Mutational analysis of a minibinder against a Bacteroidota sigma-70 family sigma factor

The target, an RNA polymerase sigma factor of the sigma-70 family from Bacteroidota, or possibly one domain of it, had the sequence: MKLKDNNLSKSFLIQINQNTGILHKVSKIYFDGKEDREDVIQEMMYQLWHSFSTFNGNSKFSTWMYRVCINTALTYNRKNRKKIVITVPNIPDTIEVLDNDSLEESIVILMHCISKLTKLNKAIILLFFENLTYEEIASITGLSKSNVSVRLVRIKREIENNFNKSKGTDEEV

The starting design, an 81-residue minibinder, had the sequence: DDDDDDDDDDDIEDLIKFARKAMKNGGDDPEEIIEKADEAMRKVRKRLSDPDIDEEERDKLDDLLMLLMWKAYQAEEKAQQ

In silico complex, binder last:
């Protein structure tokens, strides 16, 4: 048993190392503290390992991994009854733009806009940016494909509106 | 002569500089913005596939990738007008 676990753990680690970004993306979008992120990543790793022997390759490893990680994150929050406090990088209310700050400012603003989304809408936009199909997103989130499509339209509009407000463009029309 | 070899394993600062240039050089033409963002994303994804990347670099590059995808998406919507 333990010898099998060693060989299986090497195979598992290869797959995880090719997809470690998933752990960080999911933990970051749902949790703001380093300690909370480390804790949920450990829980994600446990759930992934525990389930790996049942992964058959019927879906992409990354799709399966997103499902496990997102469900773990949502369950972790519910179990602890913690409000998910979205990590907002410390953005000064007034950002003075330097030549190289515009890109970093845009990143910070985008992440802030995403942080305002509901837990489910965060999953949808994350999976959309990872190029998962609407069917895959629906399967992971438990929504219909049509509901995913409708929510994406709303999410994009909400991000756009909040992004423009954070840049200090037109407050009044 | 050999300066072109540097973009095989660019470090995070070089990738950030490339992405910044790509965003600025795209101007207002949606198709050009998409093309430049796609090139920048390809370089960032190549760096993210490196097993030696540390967690701080990965975190920054993931954020950069998300911004580039957002910008490409906005440009794609404009191009479909």
């Amino acid at each position: 048993m333990k010898l099998k676990d060693n060989n299986l753990s090497k195979s598992f680690l290869i797959q995880i190392n090719q997809n470690t970004g998933i752990l960080h993306k999911v933990s970051k979008i749902y949790f703001d503290g380093k300690e909370d992120r480390e804790d949920v990543i450990q829980e994600m790793m446990y759930q992934l390992w525990h389930s790996f022997s049942t992964f058959n390759g019927n879906s992409k490893f990354s799709t399966w991994m997103y499902r496990v990680c997102i469900n773990t994150a949502l369950t972790y929050n519910r179990k602890n009854r913690k409000k998910i406090v979205i990590t907002v990088p410390n953005i000064p209310d007034t950002i003075e733009v330097l030549d190289n700050d515009s890109l970093e400012e845009s990143i910070v603003i985008l992440m802030h806009c995403i942080s305002k989304l509901t837990k489910l809408n965060k999953a949808i936009i994350l999976l959309f940016f990872e190029n998962l199909t609407y069917e895959e997103i629906a399967s992971i989130t438990g929504l219909s494909k049509s509901n995913v499509s409708v929510r994406l339209v709303r999410i994009k509009r909400e991000i756009e509106n909040n992004f423009n407000k954070s840049k200090g463009t037109d407050e009044e029309v | 002569d050999d300066d072109d070899d540097d973009d095989d394993d660019d470090d995070i600062e070089d990738l950030i500089k490339f992405a910044r240039k790509a965003m600025k050089n795209g101007g207002d033409d949606p198709e050009e913005i998409i093309e430049k963002a796609d090139e920048a994303m390809r370089k960032v994804r190549k760096r993210l596939s490196d097993p030696d990347i540390d967690e701080e670099e990965r975190d920054k590059l993931d954020d950069l990738l998300m911004l580039l995808m957002w910008k490409a998406y906005q440009a794609e919507e404009k191009a479909q007008q």

The site was mostly helical. It combined a basic stretch around target K25 and K28, a hydrophobic surface including L103, I107, L110, M111 and F129, and a charged edge at K156 and E160. The binder initially engaged it through its third helix. Binding was never measured, and all structures and outcomes described here are computational predictions. Each candidate was made from, and compared with, the baseline, meaning the best design up to that point.

(1) L to P at position 67 presumably made the binder far inferior to the baseline in binding the target. Binder L67 had rested against target L103, S106, I107 and L110, whereas the proline variant could not be placed reliably. Proline lacks the backbone NH needed for helical hydrogen bonding, so it probably distorted the third helix as well as removing a central hydrophobic side chain.

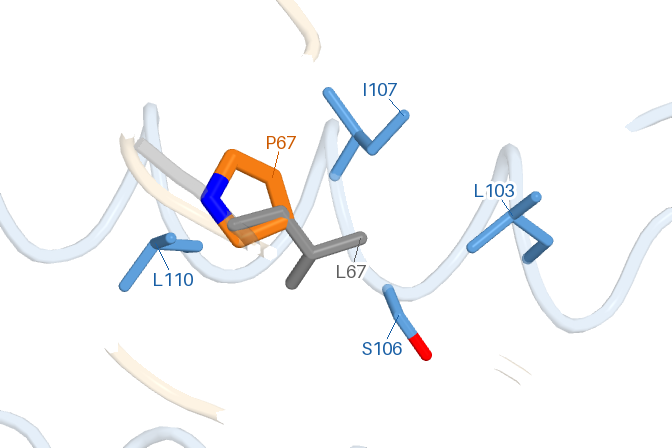
L to P at position 67 beside target L103, S106, I107 and L110, with the old side chain in gray, the new one in orange and target residues in blue. Dashes in these pictures mark polar contacts in a single prediction; a bond that most other predictions lack is treated as absent in the text.

(2) With L to I at position 64, predicted binding came out about equal to the baseline, which was retained. Leucine had contacted target L103 and I107, while isoleucine only grazed I107. The loss had no evident cost, suggesting that these contacts contributed little.

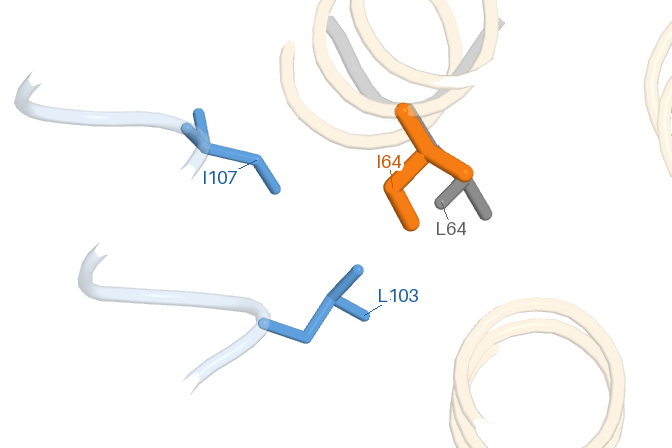
L to I at position 64, with target L103 and I107.

(3) The variant with E to R at position 77 was predicted to perform on par with the baseline and was not adopted. Arginine turned a like-charge approach to target E160 into a salt bridge. However, binder D63 lost contact with target M111, and binder L64 with target I107, which may have offset the better charge pairing.

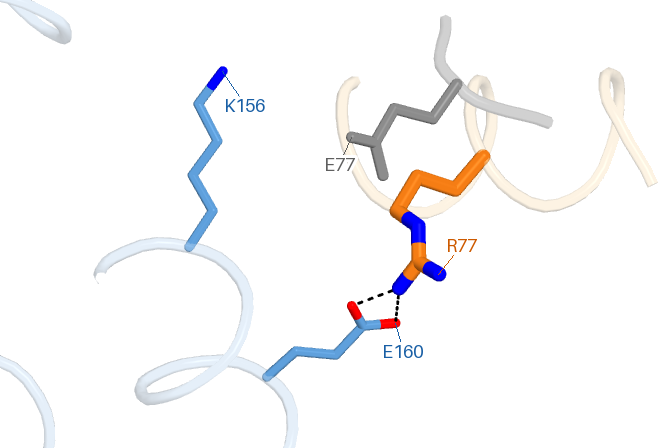
E to R at position 77, with target K156 and E160.

(4) R to S at position 20 was likely neutral for binding, and the baseline stood. From the first helix, arginine had only brushed target L103 and E104, and serine still brushed L103. In this background there was apparently little to lose.

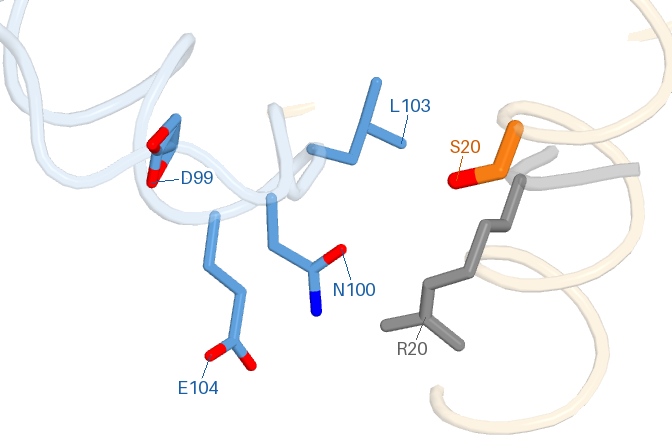
R to S at position 20, with target D99, N100, L103 and E104.

(5) When L to F at position 64 and E to T at position 77 were introduced, the complex was predicted to be weaker, and both were discarded. No dependable binding arrangement emerged. Phenylalanine may have been too bulky for the space leucine occupied beside target L103 and I107, but its effect could not be separated from that of the threonine, which replaced the acid near target E160.

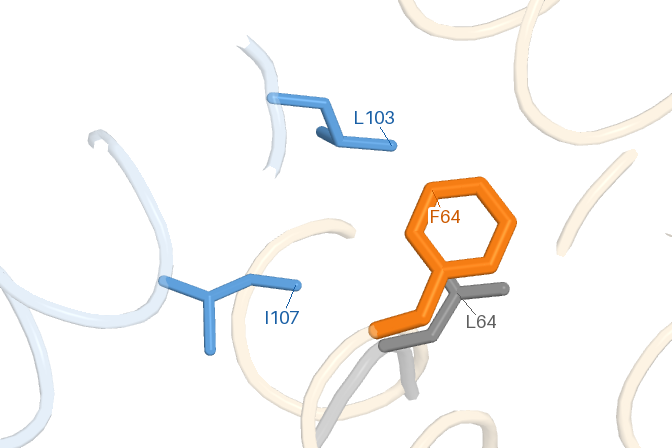
L to F at position 64, with target L103 and I107.

(6) I to D at position 16 presumably left the binder inferior to the baseline. Isoleucine, on the first helix, had lightly touched target L103, and with aspartate the model found no convincing placement for the binder. A short, negatively charged side chain was probably ill suited to a leucine flanked by the acidic target residues D101 and E104.

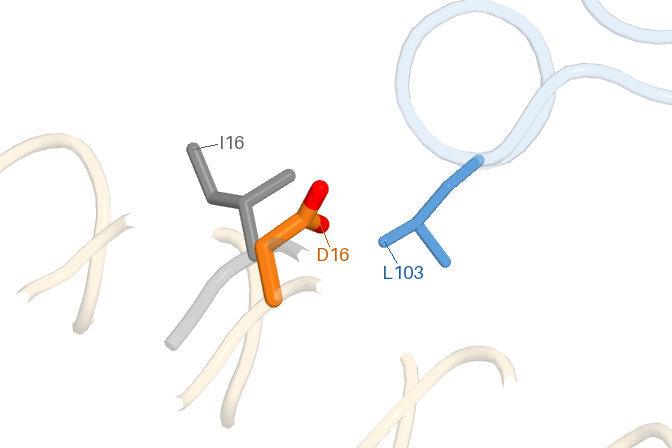
I to D at position 16, with target L103.

(7) With I to K at position 16, predicted binding came out stronger, and this candidate became the baseline. Lysine lay against target L103 and formed a salt bridge with E104. Binder R20 also settled against L103, while binder L67 lost that contact. A long hydrocarbon stem ending in a positive charge could serve both the leucine and its acidic neighbor, which would also explain why aspartate had fared differently.

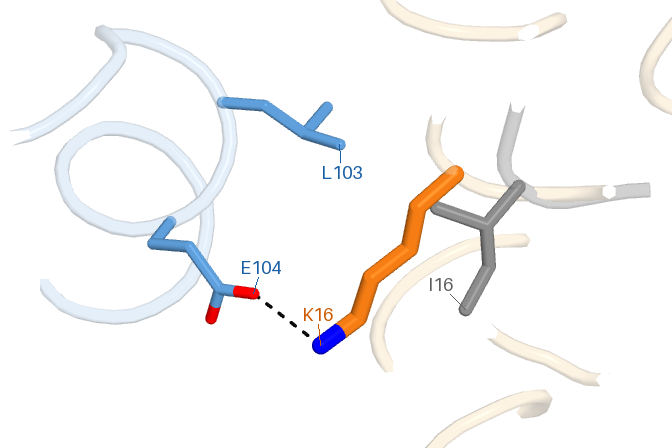
I to K at position 16, with target L103 and E104.

(8) The variant with R to K at position 20 was predicted to perform worse than the baseline, so arginine stayed. In the K16 background, binder R20 contacted target L103 and formed a salt bridge with D101. Lysine preserved both interactions, and binder L67 regained L103, so the contacts did not explain the decline.

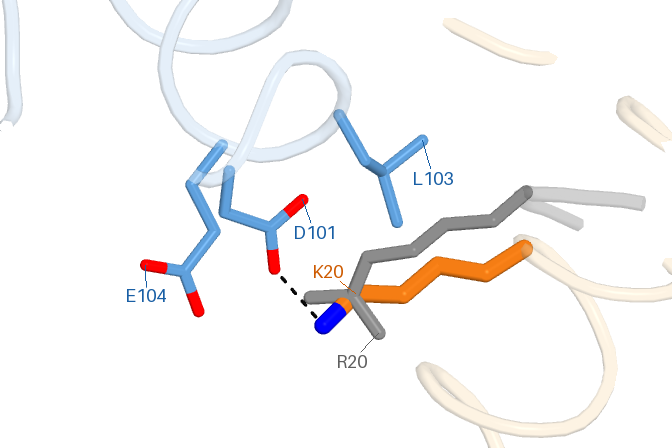
R to K at position 20, with target D101, L103 and E104.

(9) R to Y at position 20 was likely detrimental to binding and was set aside. Tyrosine only skimmed target D101 and L103, and the salt bridge disappeared, although binder L67 again reached L103. Given the earlier tolerance of serine, arginine seemed to matter only once K16 was present and R20 had engaged D101.

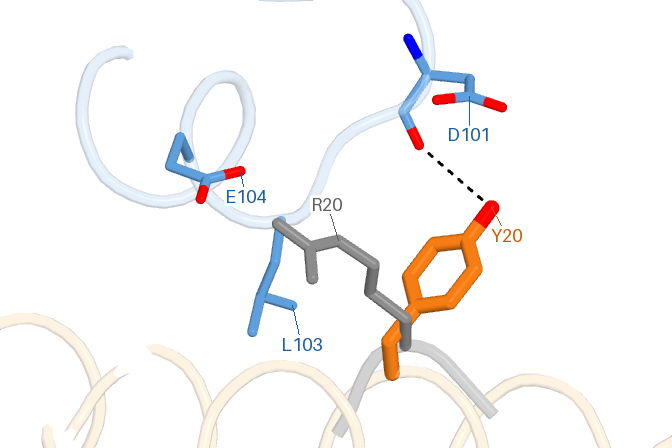
R to Y at position 20, with target D101, L103 and E104.

(10) When L to S at position 67 was introduced, the modelled complex was weaker, and leucine was kept. Leucine had covered target S106, I107 and L110, but serine reached only I107, and binder M66 lost target I114. The small polar side chain probably left this largely hydrophobic surface underfilled.

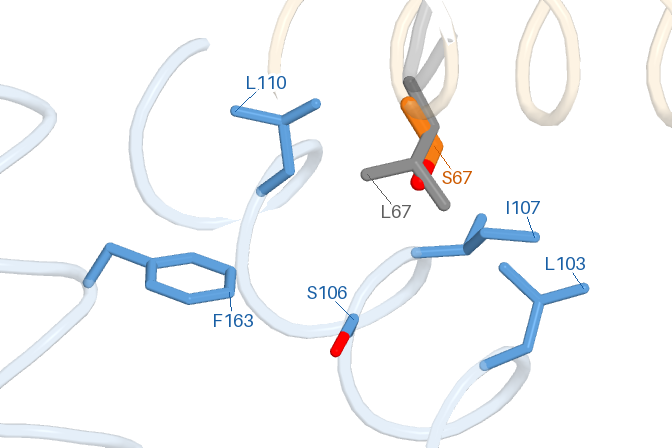
L to S at position 67, with target L103, S106, I107, L110 and F163.

(11) R to E at position 20 with I to G at position 33 presumably made the binder inferior to the baseline, and neither was carried forward. Glutamate gave up the salt bridge to target D101 and made only marginal contact there and at L103, although binder K16 and L67 drew closer to target E104 and L103, respectively. Position 33, on the second helix, had no persistent target contact in either form. Charge reversal beside an acid and destabilization of the helix by glycine were both plausible causes.

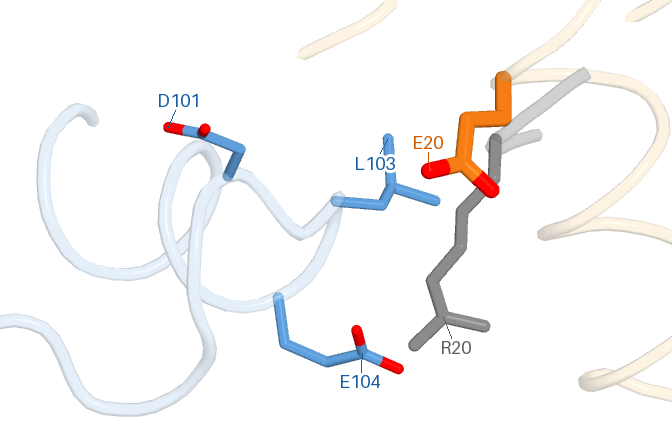
R to E at position 20, with target D101, L103 and E104.

(12) With K to V at position 24, predicted binding came out about equal to the baseline, which remained in place. Neither side chain on this first-helix position engaged the target consistently. Binder L67 regained target L103 while binder M66 lost target I114, with no apparent net effect.

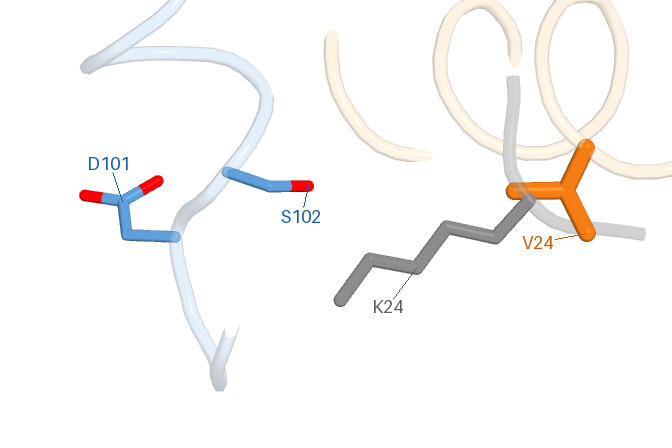
K to V at position 24, with target D101 and S102.

(13) The variant combining M to Y at position 66 and L to F at position 67 was predicted to perform better and became the baseline. Tyrosine kept methionine's contacts with target M111 and F129, exchanged L110 and I114 for L126, and hydrogen bonded to E130. Phenylalanine added target L103 to the S106, I107 and L110 that leucine had covered. Binder K16 moved closer to target E104, while the salt bridges from binder R20 to target D101 and binder D59 to target K28 were lost. The aromatic rings probably filled the hydrophobic surface more fully, though neither could be credited alone.

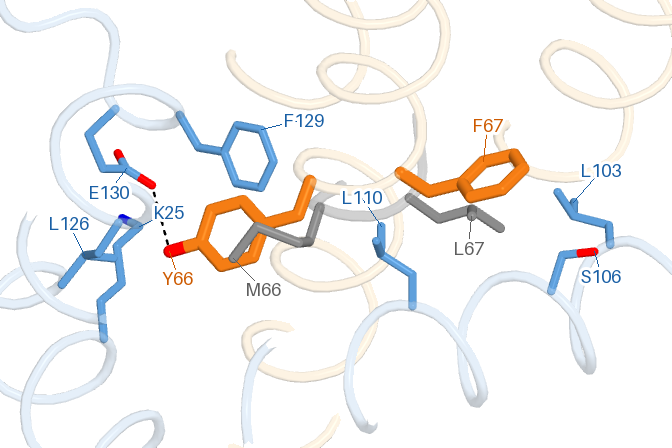
M to Y at position 66 and L to F at position 67, with target K25, L103, S106, L110, L126, F129 and E130.

(14) K to G at position 36 with Y to F at position 66 was likely beneficial for binding, and both entered the baseline. Position 36, on the second helix, made no lasting target contact before or after. Phenylalanine lost the hydrogen bond to target E130 but recovered I114 while keeping M111, L126 and F129, and binder D59 restored its salt bridge to target K28. The ring may have seated better without its hydroxyl, although a contribution from the glycine could not be excluded.

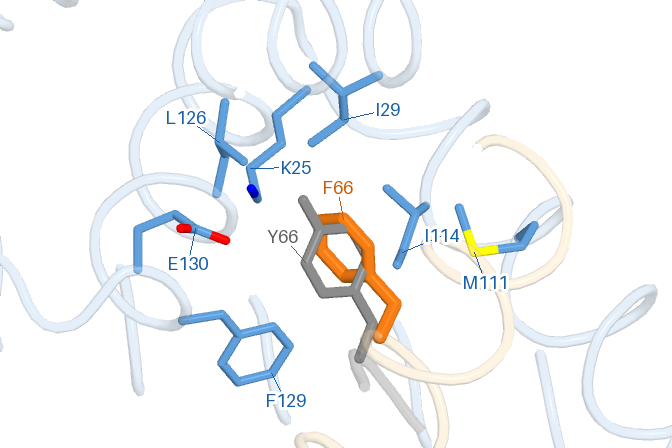
Y to F at position 66, with target K25, I29, M111, I114, L126, F129 and E130.

(15) When M to Q at position 69 was introduced, the predicted complex was tighter, and glutamine was carried forward. Methionine had simply leaned against target F129. Glutamine retained that contact and added hydrogen bonds to the F129 backbone and to E130, while binder D62 gained a salt bridge with target K25. A similarly sized side chain with an amide tip appeared better matched to this boundary between hydrophobic and polar surface.

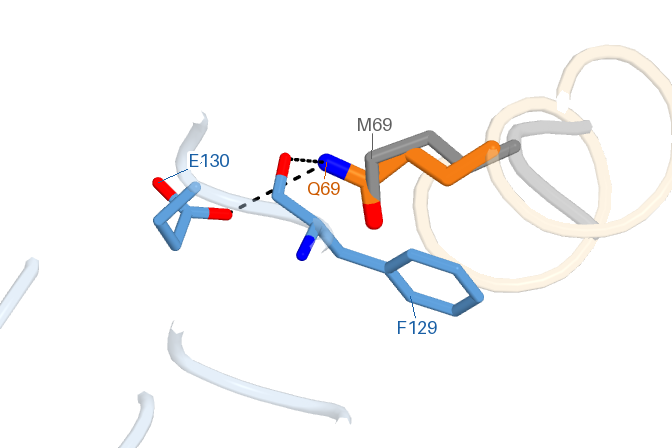
M to Q at position 69, with target F129 and E130.

(16) R to N at position 45 with D to E at position 63 presumably left the binder on par with the baseline, and neither was adopted. Asparagine, on the second helix, lost arginine's glancing contacts with target F129 and N131. Glutamate kept the salt bridge to target K28 and the contact with M111, but exchanged I107 for closer contact with K28. Binder D62 disengaged from target K25 and K28. Either acid seemed able to pair with K28 from position 63.

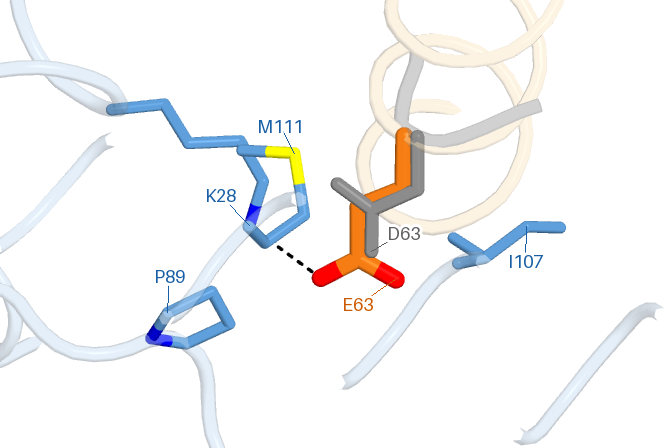
D to E at position 63, with target K28, P89, I107 and M111.

(17) With R to G at position 58 and D to Q at position 59, predicted binding came out weaker, and the baseline was retained. Glycine removed the contact with target H24. At position 59, salt bridges to target K28 and R37 gave way to a backbone hydrogen bond with K28. Binder D62 lost its hold on target K28 and its salt bridge to K25, though it still touched the latter. Poorer charge pairing and a more flexible third helix may both have contributed.

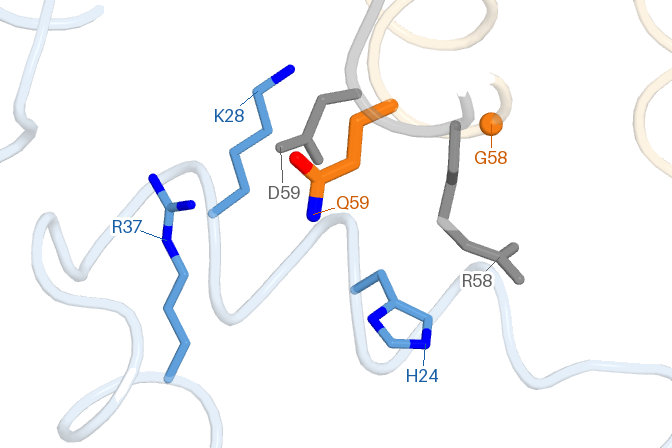
R to G at position 58 and D to Q at position 59, with target H24, K28 and R37.

The best design overall was candidate 15, which differed from the start by K16, G36, F66, F67 and Q69. It was predicted to bind far better than the starting design, and its interface was modelled with confidence. Its sequence was: DDDDDDDDDDDIEDLKKFARKAMKNGGDDPEEIIEGADEAMRKVRKRLSDPDIDEEERDKLDDLLFFLQWKAYQAEEKAQQ

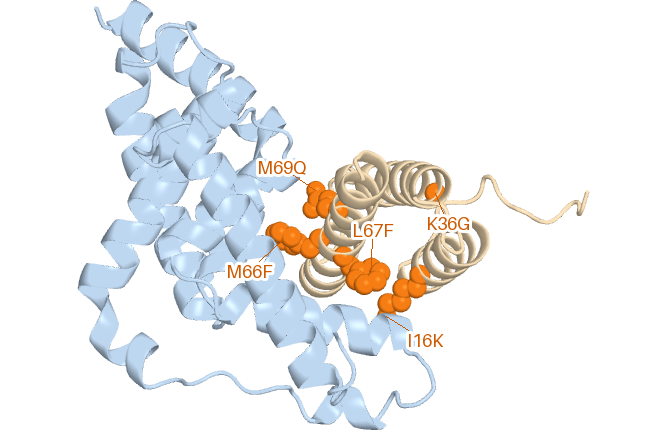
The whole final complex, with the target in pale blue, the binder in pale orange and side chains that differ from the start as orange spheres.

Taken together, the predictions favored large hydrophobic side chains at the center of the binder's third helix: F66 against target M111, I114, L126 and F129, and F67 against L103, S106, I107 and L110. Binder W70 and Y73 extended this surface toward target F129 and K156, though neither was varied. Around this core, the preferred design offered an amide at position 69 for the target F129 backbone and E130, acids at positions 59, 62 and 63 for target K25, K28 and R37, and first-helix K16 and R20 for target L103, E104 and D101.

The predictions argued against proline or serine at position 67, aspartate at position 16, and replacing R20 once K16 was present. Phenylalanine at position 64, glycine at positions 33 and 58, threonine at position 77 and loss of the acid at position 59 also warranted caution, although each was tested only alongside another mutation.